User: A binder for this site on a CENP-V/GFA domain-containing protein has to satisfy both acidic and basic side chains while covering the nonpolar ones among them. Which side chains suit such a mixed surface?

Target sequence: MHDPISYRRIHGSCHCGNIRVTFDRPDTGPTMPVRACGCAFCKKHKGVWTSHPGGRFHLQVADASQVKRYRFGTKTADFHICTTCGVVPIVTCTIEGARYAVVNVNAFEDVDQSQLAEAPADFEGESTDNRLARRRRNWTPEATGGERGG

Starting minibinder, 92 residues: MTREEAIRRARAKVEELKRKGASNATLDIALGALYVRYFYGENPVEGVSDEEYYGIIMRLNDSIKPLESKPFEEAAEEYLRIFEELLEEVRR

Computed backbone of the complex, before any changes:
Amino acid sequence: MHDPISYRRIHGSCHCGNIRVTFDRPDTGPTMPVRACGCAFCKKHKGVWTSHPGGRFHLQVADASQVKRYRFGTKTADFHICTTCGVVPIVTCTIEGARYAVVNVNAFEDVDQSQLAEAPADFEGESTDNRLARRRRNWTPEATGGERGG
Amino acid sequence: MTREEAIRRARAKVEELKRKGASNATLDIALGALYVRYFYGENPVEGVSDEEYYGIIMRLNDSIKPLESKPFEEAAEEYLRIFEELLEEVRR
Repeated sequence: MHDPISYRRIHGSCHCGNIRVTFDRPDTGPTMPVRACGCAFCKKHKGVWTSHPGGRFHLQVADASQVKRYRFGTKTADFHICTTCGVVPIVTCTIEGARYAVVNVNAFEDVDQSQLAEAPADFEGESTDNRLARRRRNWTPEATGGERGG
Repeated sequence: MTREEAIRRARAKVEELKRKGASNATLDIALGALYVRYFYGENPVEGVSDEEYYGIIMRLNDSIKPLESKPFEEAAEEYLRIFEELLEEVRR
């Protein structure tokens, strides 16, 4: 007999509150896997990312003129930088018309840091197609109009 | 989107990718995104519980991961079989 899957609603934001993220994550255990990205950009600001392919995210921005979407490398992902406070709460990637994301765990407002299980990640040499397929499999899809409740 | 429409689109897409000599990663992207849209998009499958959705997505991802290293024709045939099987499970 398997237990029903429940969802935990997690809230995140940049420091000033301009960029807000809701991450509805399946509650599958006591710890949350997170990845400390080893690329040169993430090393400079210590980005630590999490996602769940069975979850949902919702992105809400109060003032879009104060958000910079930064791309580099393969230019397939948008790093959403709040230009007011400098925090990067979320990275998105559009694949075949659907948007997917990883969330910066340092932007979470309601997650105990002791629950995070960090491991390094290195995707150097990965082709663009393989990178997109990996994101499709692992990143969190965006909630759409007919959203499921939490 | 209906299940019948999703299957038809998946089959047509596989034939297109075969003609173009596309990679297994492109196959994953095209068919996996259709599956996600089928469950999260404008016309989600009625009556699918959170538990069913979670189980289906995790099984899909686990089932197609080994196909990355197979010859394209073999991977495409197996991907379509898995895709159709998982869509049928929602009806049960």

Expert: Charged groups that give up water generally need partners, while nonpolar groups need a close fit. The starting binder meets the site with helices 2 and 3, and each round is compared with the working design, the best so far. All structures and binding outcomes here are computed predictions, with nothing measured in an assay.

User: What do the binder mutations Y40→Q and N61→H do?

Expert: Predicted affinity decreases sharply. Y40 in helix 2 originally rests against target R56, while N61 in helix 3 hydrogen-bonds to target R136 and the backbone of R137. The variant has no reliable placement, and neither mutation can be blamed alone.

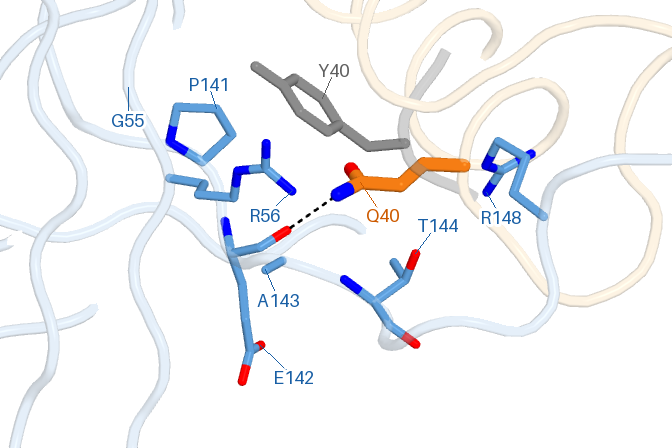
Y40→Q is shown near target R56, P141 and T144, with the old side chain gray, the new one orange and target residues blue. Here and below, any dashes link polar atoms that lie close in one sampled model; some don't hold up in repeat predictions, and the text doesn't count them.

User: How about I29→Y with I57→R?

Expert: The modelled interaction gets much weaker. I29 in helix 2 sits against the target's nonpolar I95, L132 and A133, while I57 in helix 3 grazes target P53 and G54. Tyrosine may be too bulky, or arginine's charge poorly accommodated, but the new binding geometry is uncertain.

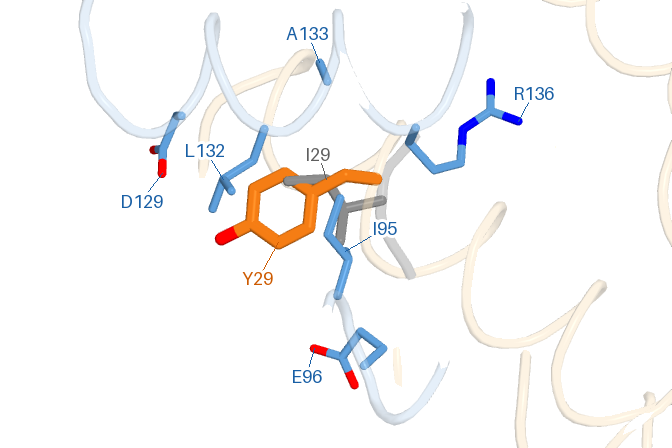
I29→Y is shown with target I95, L132 and A133.

User: And R37→Q alone?

Expert: Predicted affinity decreases. R37 reaches from helix 2 to hydrogen-bond with the backbone of target E96 and lie against G97. Glutamine can also donate hydrogen bonds but may be too short here, an inference because the variant's position is unresolved.

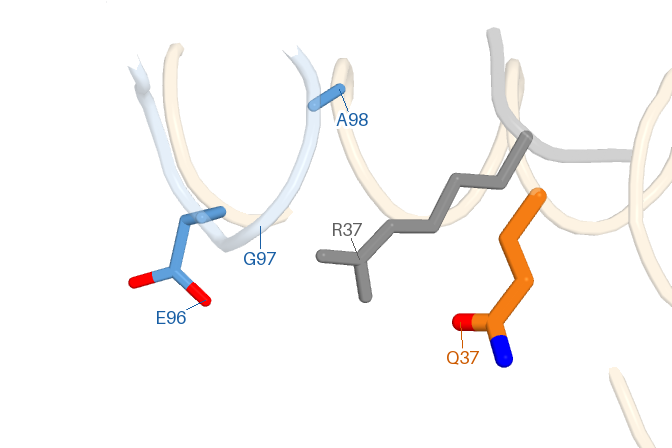
R37→Q is overlaid on the earlier pose beside target E96, G97 and A98.

User: What happens with A30→Q?

Expert: It makes the modelled interaction weaker. A30 in helix 2 only brushes target E96. A longer side chain might crowd that spot, though there is no dependable pose to confirm it.

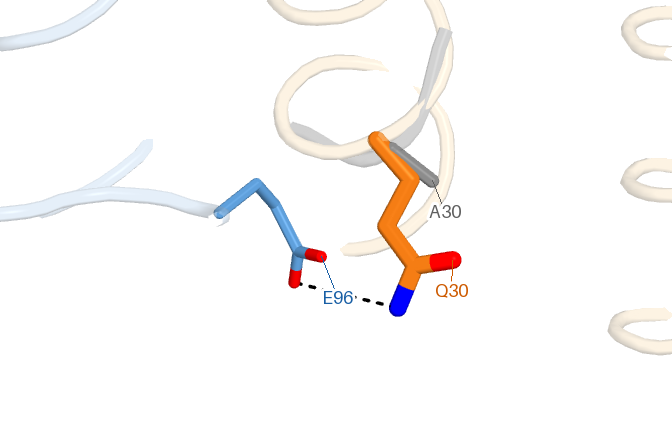
A30→Q is shown beside target E96.

User: What about D28→H together with N61→Y?

Expert: There is a large decrease in predicted affinity. D28 in helix 2 forms salt bridges with target R136 and R137, the same residues that binder N61 hydrogen-bonds to. Histidine removes the negative charge and tyrosine adds bulk, so either could upset this polar cluster. No clear binding mode emerges.

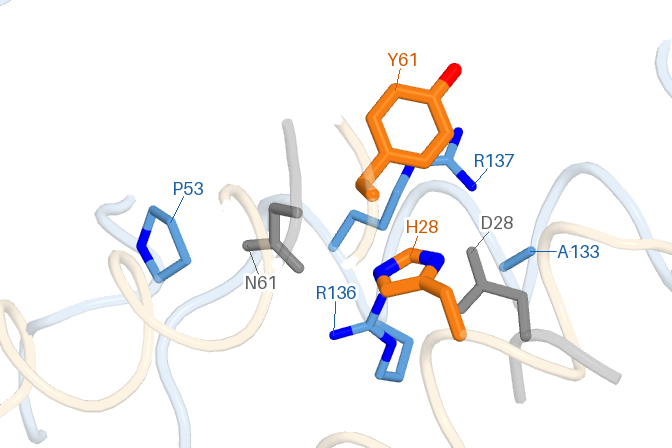
N61→Y and D28→H are overlaid on the earlier pose near target P53, A133, R136 and R137.

User: How do G41→S and E68→D fare?

Expert: The modelled interaction becomes far weaker. The binder's loop residue G41 skims target T144, and E68 in helix 3 forms a salt bridge with target R137. The variant cannot be placed with confidence. Serine may restrict a backbone shape that glycine allows, or the shorter aspartate may fall short of its partner.

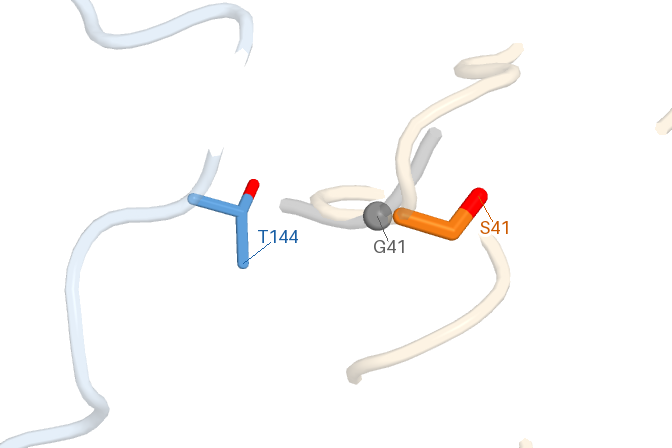
G41→S is overlaid on the earlier pose next to target T144.

User: What does E51→Y do?

Expert: Predicted affinity decreases, so the starting sequence remains the working design. E51 in helix 3 has only glancing contact with target H2, D3, P4 and I5. The tyrosine's position is uncertain, and these contacts do not explain the loss.

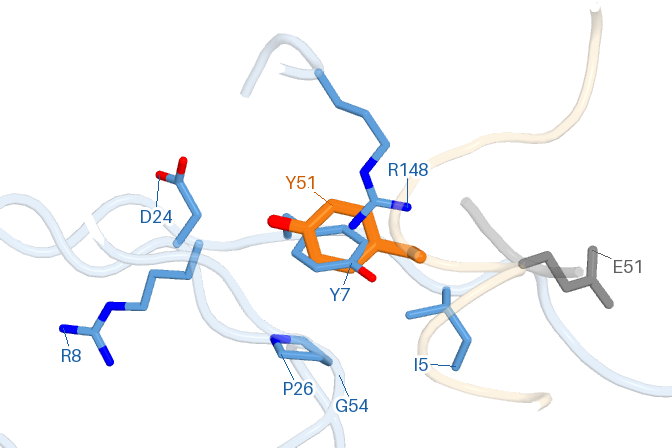
E51→Y is overlaid on the earlier pose near target I5, Y7 and P26.

User: And Y35→L with D62→E?

Expert: The modelled interaction gets much stronger, and both mutations enter the working design. Neither position 35 in helix 2 nor position 62 in helix 3 touches the target consistently, before or after. Elsewhere, binder E51 settles against target I5, and binder T26 loses its hydrogen bond to target D129.

Those shifts hardly explain so large a gain. Leucine and glutamate both favor helices, so they may support the binding face indirectly, but their separate contributions are unknown.

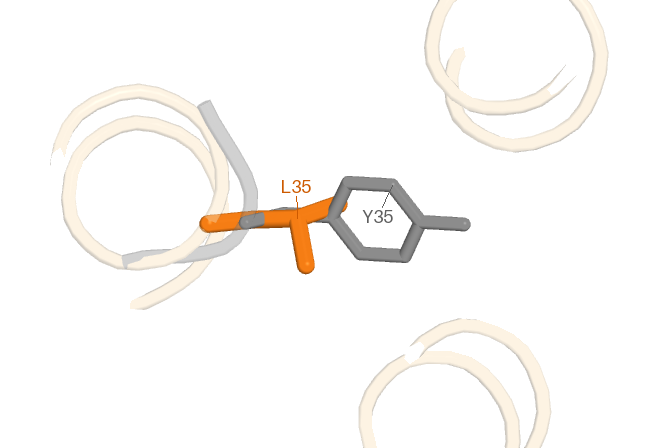
Y35→L is shown with no target residue close enough to draw.

User: On that background, what does D28→L do?

Expert: Predicted affinity decreases steeply. Binder D28 lies against target A133 and pairs with the charges of R136 and R137. Leucine has a similar branched shape but cannot form salt bridges, and the variant finds no convincing pose. This single mutation suggests that the carboxylate matters.

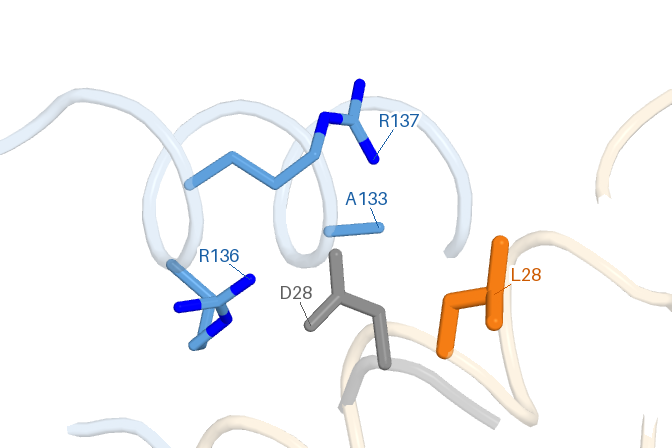
D28→L is overlaid on the earlier pose beside target A133, R136 and R137.

User: What about G41→S paired with I64→R?

Expert: The pair leaves the modelled interaction much weaker. Binder G41 lightly touches target G145, and I64 in helix 3 leans on target R137, where another arginine could be repelled. The new arrangement is unresolved. Both rounds with G41→S fare badly, but neither isolates it.

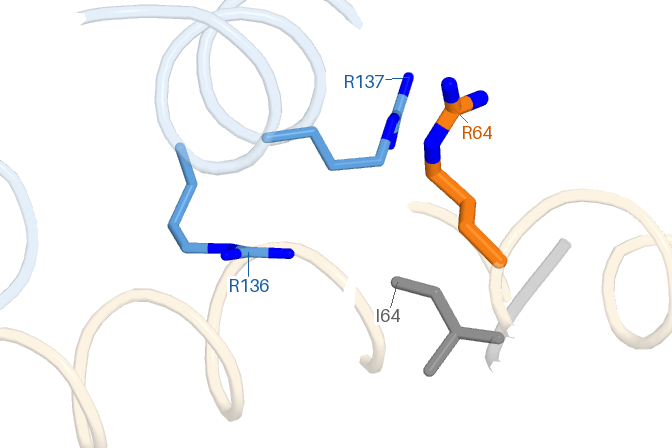
I64→R is overlaid on the earlier pose near target R136 and R137.

User: How does A25→S turn out?

Expert: Predicted affinity decreases greatly. A25 in helix 2 nestles against target D129 and N130, while serine keeps the D129 contact and hydrogen-bonds to N130. Binder T26 regains its bond to target D129, and binder D50 gains a backbone hydrogen bond with target Y7.

However, binder D28, Y40 and E51 lose their packing against target R137, P141 and I5, respectively. The added hydrogen bonds may not repay the lost packing and the cost of taking a hydroxyl out of water.

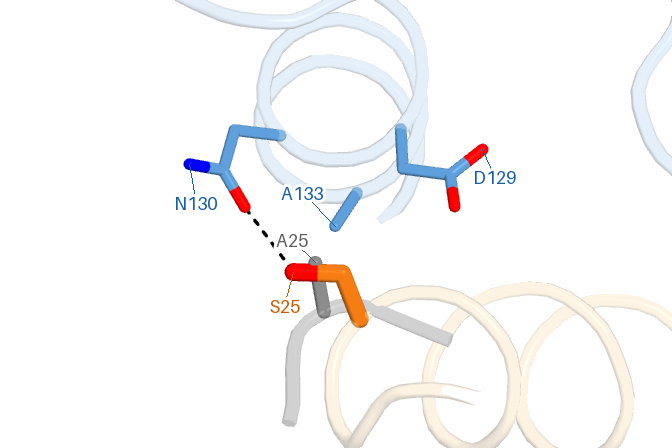
A25→S is shown with target D129, N130 and A133.

User: What follows from N61→F?

Expert: The modelled interaction gets far weaker. Phenylalanine's side chain cannot reproduce the hydrogen bonds from binder N61 to target R136 and the R137 backbone, and no trustworthy pose results. The earlier histidine and tyrosine variants also fit a poor tolerance for rings here, though each carries another mutation.

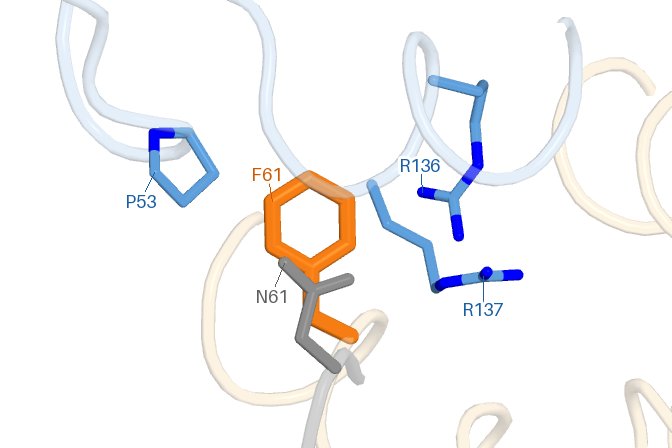
N61→F is shown near target P53, R136 and R137.

User: And N61→E at the same position?

Expert: Predicted affinity again decreases sharply. Glutamate forms a salt bridge with target R137 and lies against R134 and R137, but the binder sits differently and asparagine's hydrogen bonds are gone. The site seems to prefer a compact amide, which can both donate and accept hydrogen bonds, even over a complementary charge.

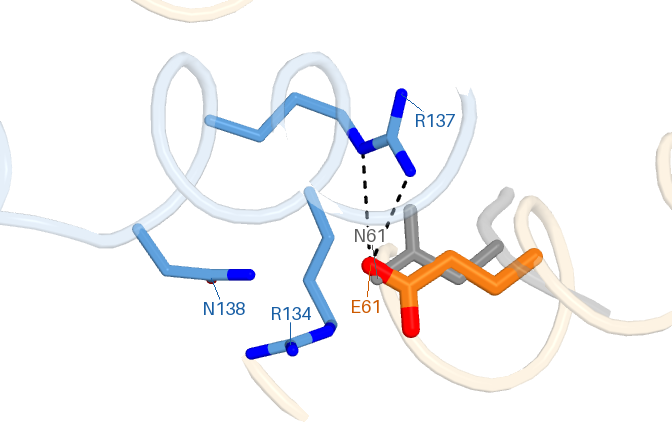
N61→E is shown near target R134, R137 and N138, with the old binder overlaid on the new pose.

User: What does L60→K do?

Expert: It makes the modelled interaction much weaker. L60 in helix 3 only just reaches target R136. Lysine might be repelled by that arginine or disturb the binder's own packing, but the variant's placement is too uncertain to tell.

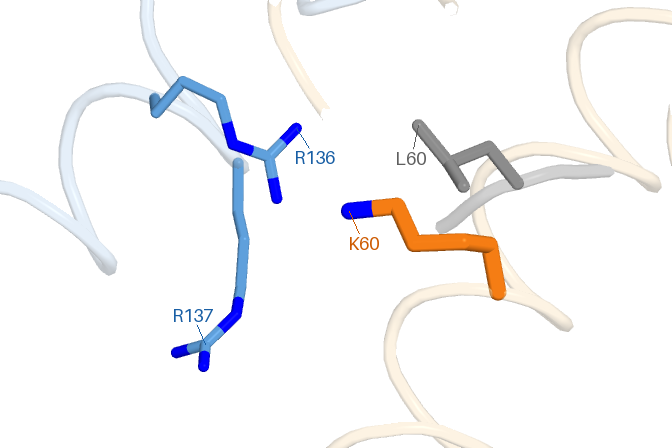
L60→K is shown beside target R136 and R137.

User: What about Y53→K?

Expert: Predicted affinity increases, and the mutation joins the working design. Binder Y53 in helix 3 grazes target P53, G54, G55 and P141, whereas lysine makes no lasting target contact.

Elsewhere, binder D28 gains a backbone hydrogen bond with target R136, binder I29 meets target E96, and binder V36 meets target A98. Binder E51 and I64 lose their packing against target I5 and R137, respectively. Removing a loosely engaged ring may let helix 2 settle closer.

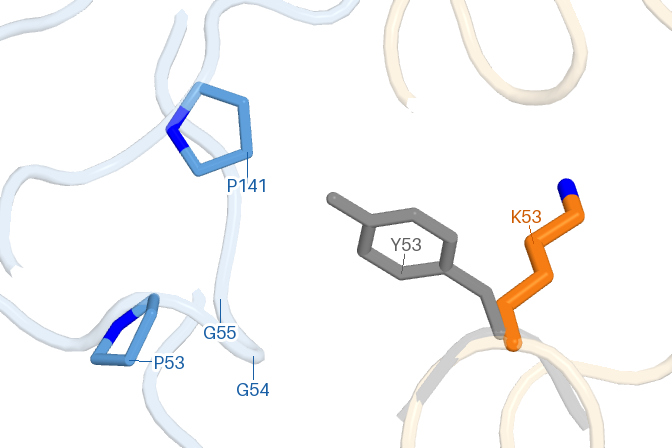
Y53→K is shown near target P53, G54, G55 and P141.

User: How do D28→S and V36→L fare?

Expert: The modelled interaction gets far weaker. Serine lacks the charge that binder D28 offers target R136 and R137. V36 in helix 2 fits against target A98, Y100 and P141, where leucine may be too large. The variant has no well-defined pose, and given D28→L, the lost charge could be enough to explain the result.

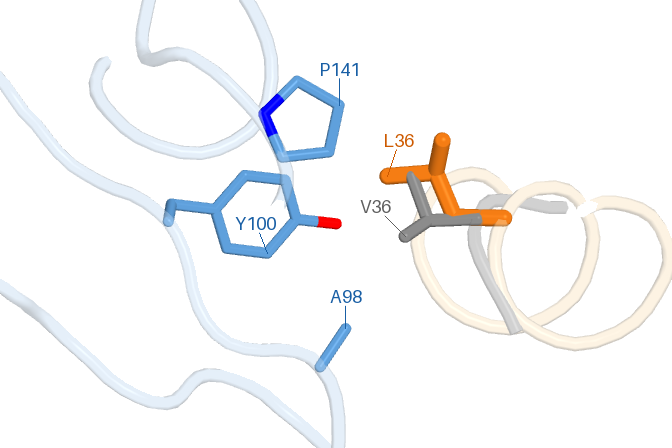
V36→L is overlaid on the earlier pose against target A98, Y100 and P141.

User: And S23→R with E42→S?

Expert: A large decrease in predicted affinity follows. Both positions lie in binder loops, where S23 hydrogen-bonds to target D129 and E42 brushes target T144. Arginine could pair with aspartate in principle, but may not fit where serine does. With an uncertain pose and paired mutations, the cause stays open.

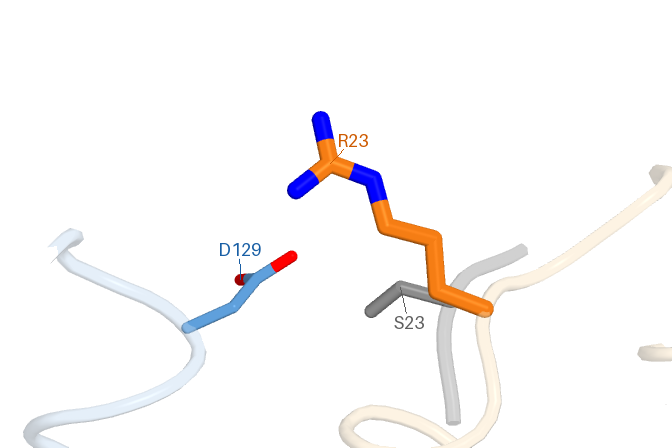
S23→R is shown beside target D129.

User: What happens with Y54→H and E68→S?

Expert: The modelled interaction becomes much weaker. In helix 3, histidine keeps tyrosine's contacts with target I5, P26 and G54, but serine loses glutamate's salt bridge to target R137. Binder D28 also loses its backbone hydrogen bond with target R136, and binder I29 leaves target E96, while binder D50 gains a backbone hydrogen bond with target Y7. The missing salt bridge is a plausible cause, though a smaller, more polar ring could contribute.

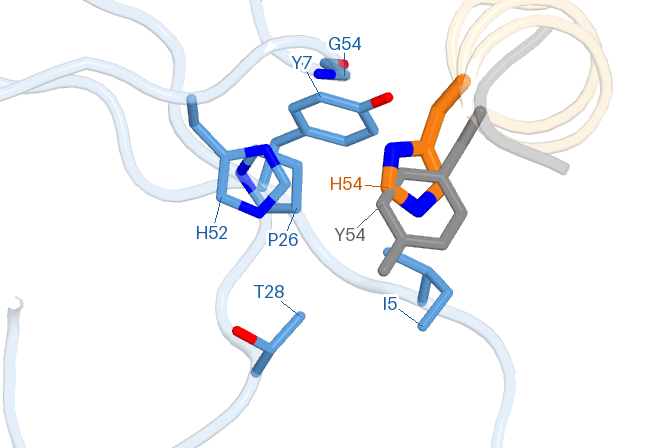
Y54→H is shown with target I5, P26 and G54.

User: Which design is best overall?

Expert: The one carrying Y35→L, D62→E and Y53→K. Its predicted affinity is far higher than that of the start, and its interface is modelled with confidence.

Final sequence: MTREEAIRRARAKVEELKRKGASNATLDIALGALLVRYFYGENPVEGVSDEEKYGIIMRLNESIKPLESKPFEEAAEEYLRIFEELLEEVRR

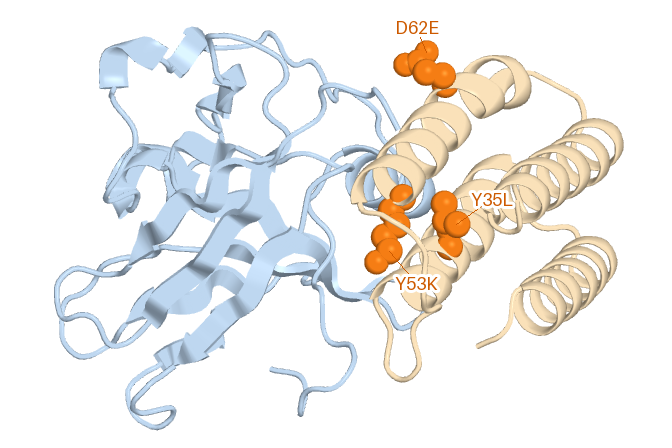
The whole final complex is shown with the target pale blue, the binder pale orange and the side chains that differ from the start as orange spheres.

User: What does this target want from a binder?

Expert: The predictions favor well-fitted polar partners for target R136 and R137: aspartate at binder position 28, asparagine at 61 and, less certainly, glutamate at 68. Along helix 2, they favor alanine at 25 and 30, and arginine at 37 to reach the backbone of target E96.

Nonpolar contact comes from binder I29 against target I95 and L132, binder V36 against target A98 and Y100, and binder Y54 against target I5 and P26. Binder S23 hydrogen-bonds to target D129, and the backbone of binder Y40 and G41 pairs with that of target G145. These positions change only in paired mutations, so their individual needs are less sure.

The predictions also favor binder L35 with E62, and K53, although none holds a steady target contact. They disfavor removing the charge at binder position 28, putting a ring or glutamate at 61, adding positive charge near target R136 and R137, and trading close packing for extra hydrogen bonds.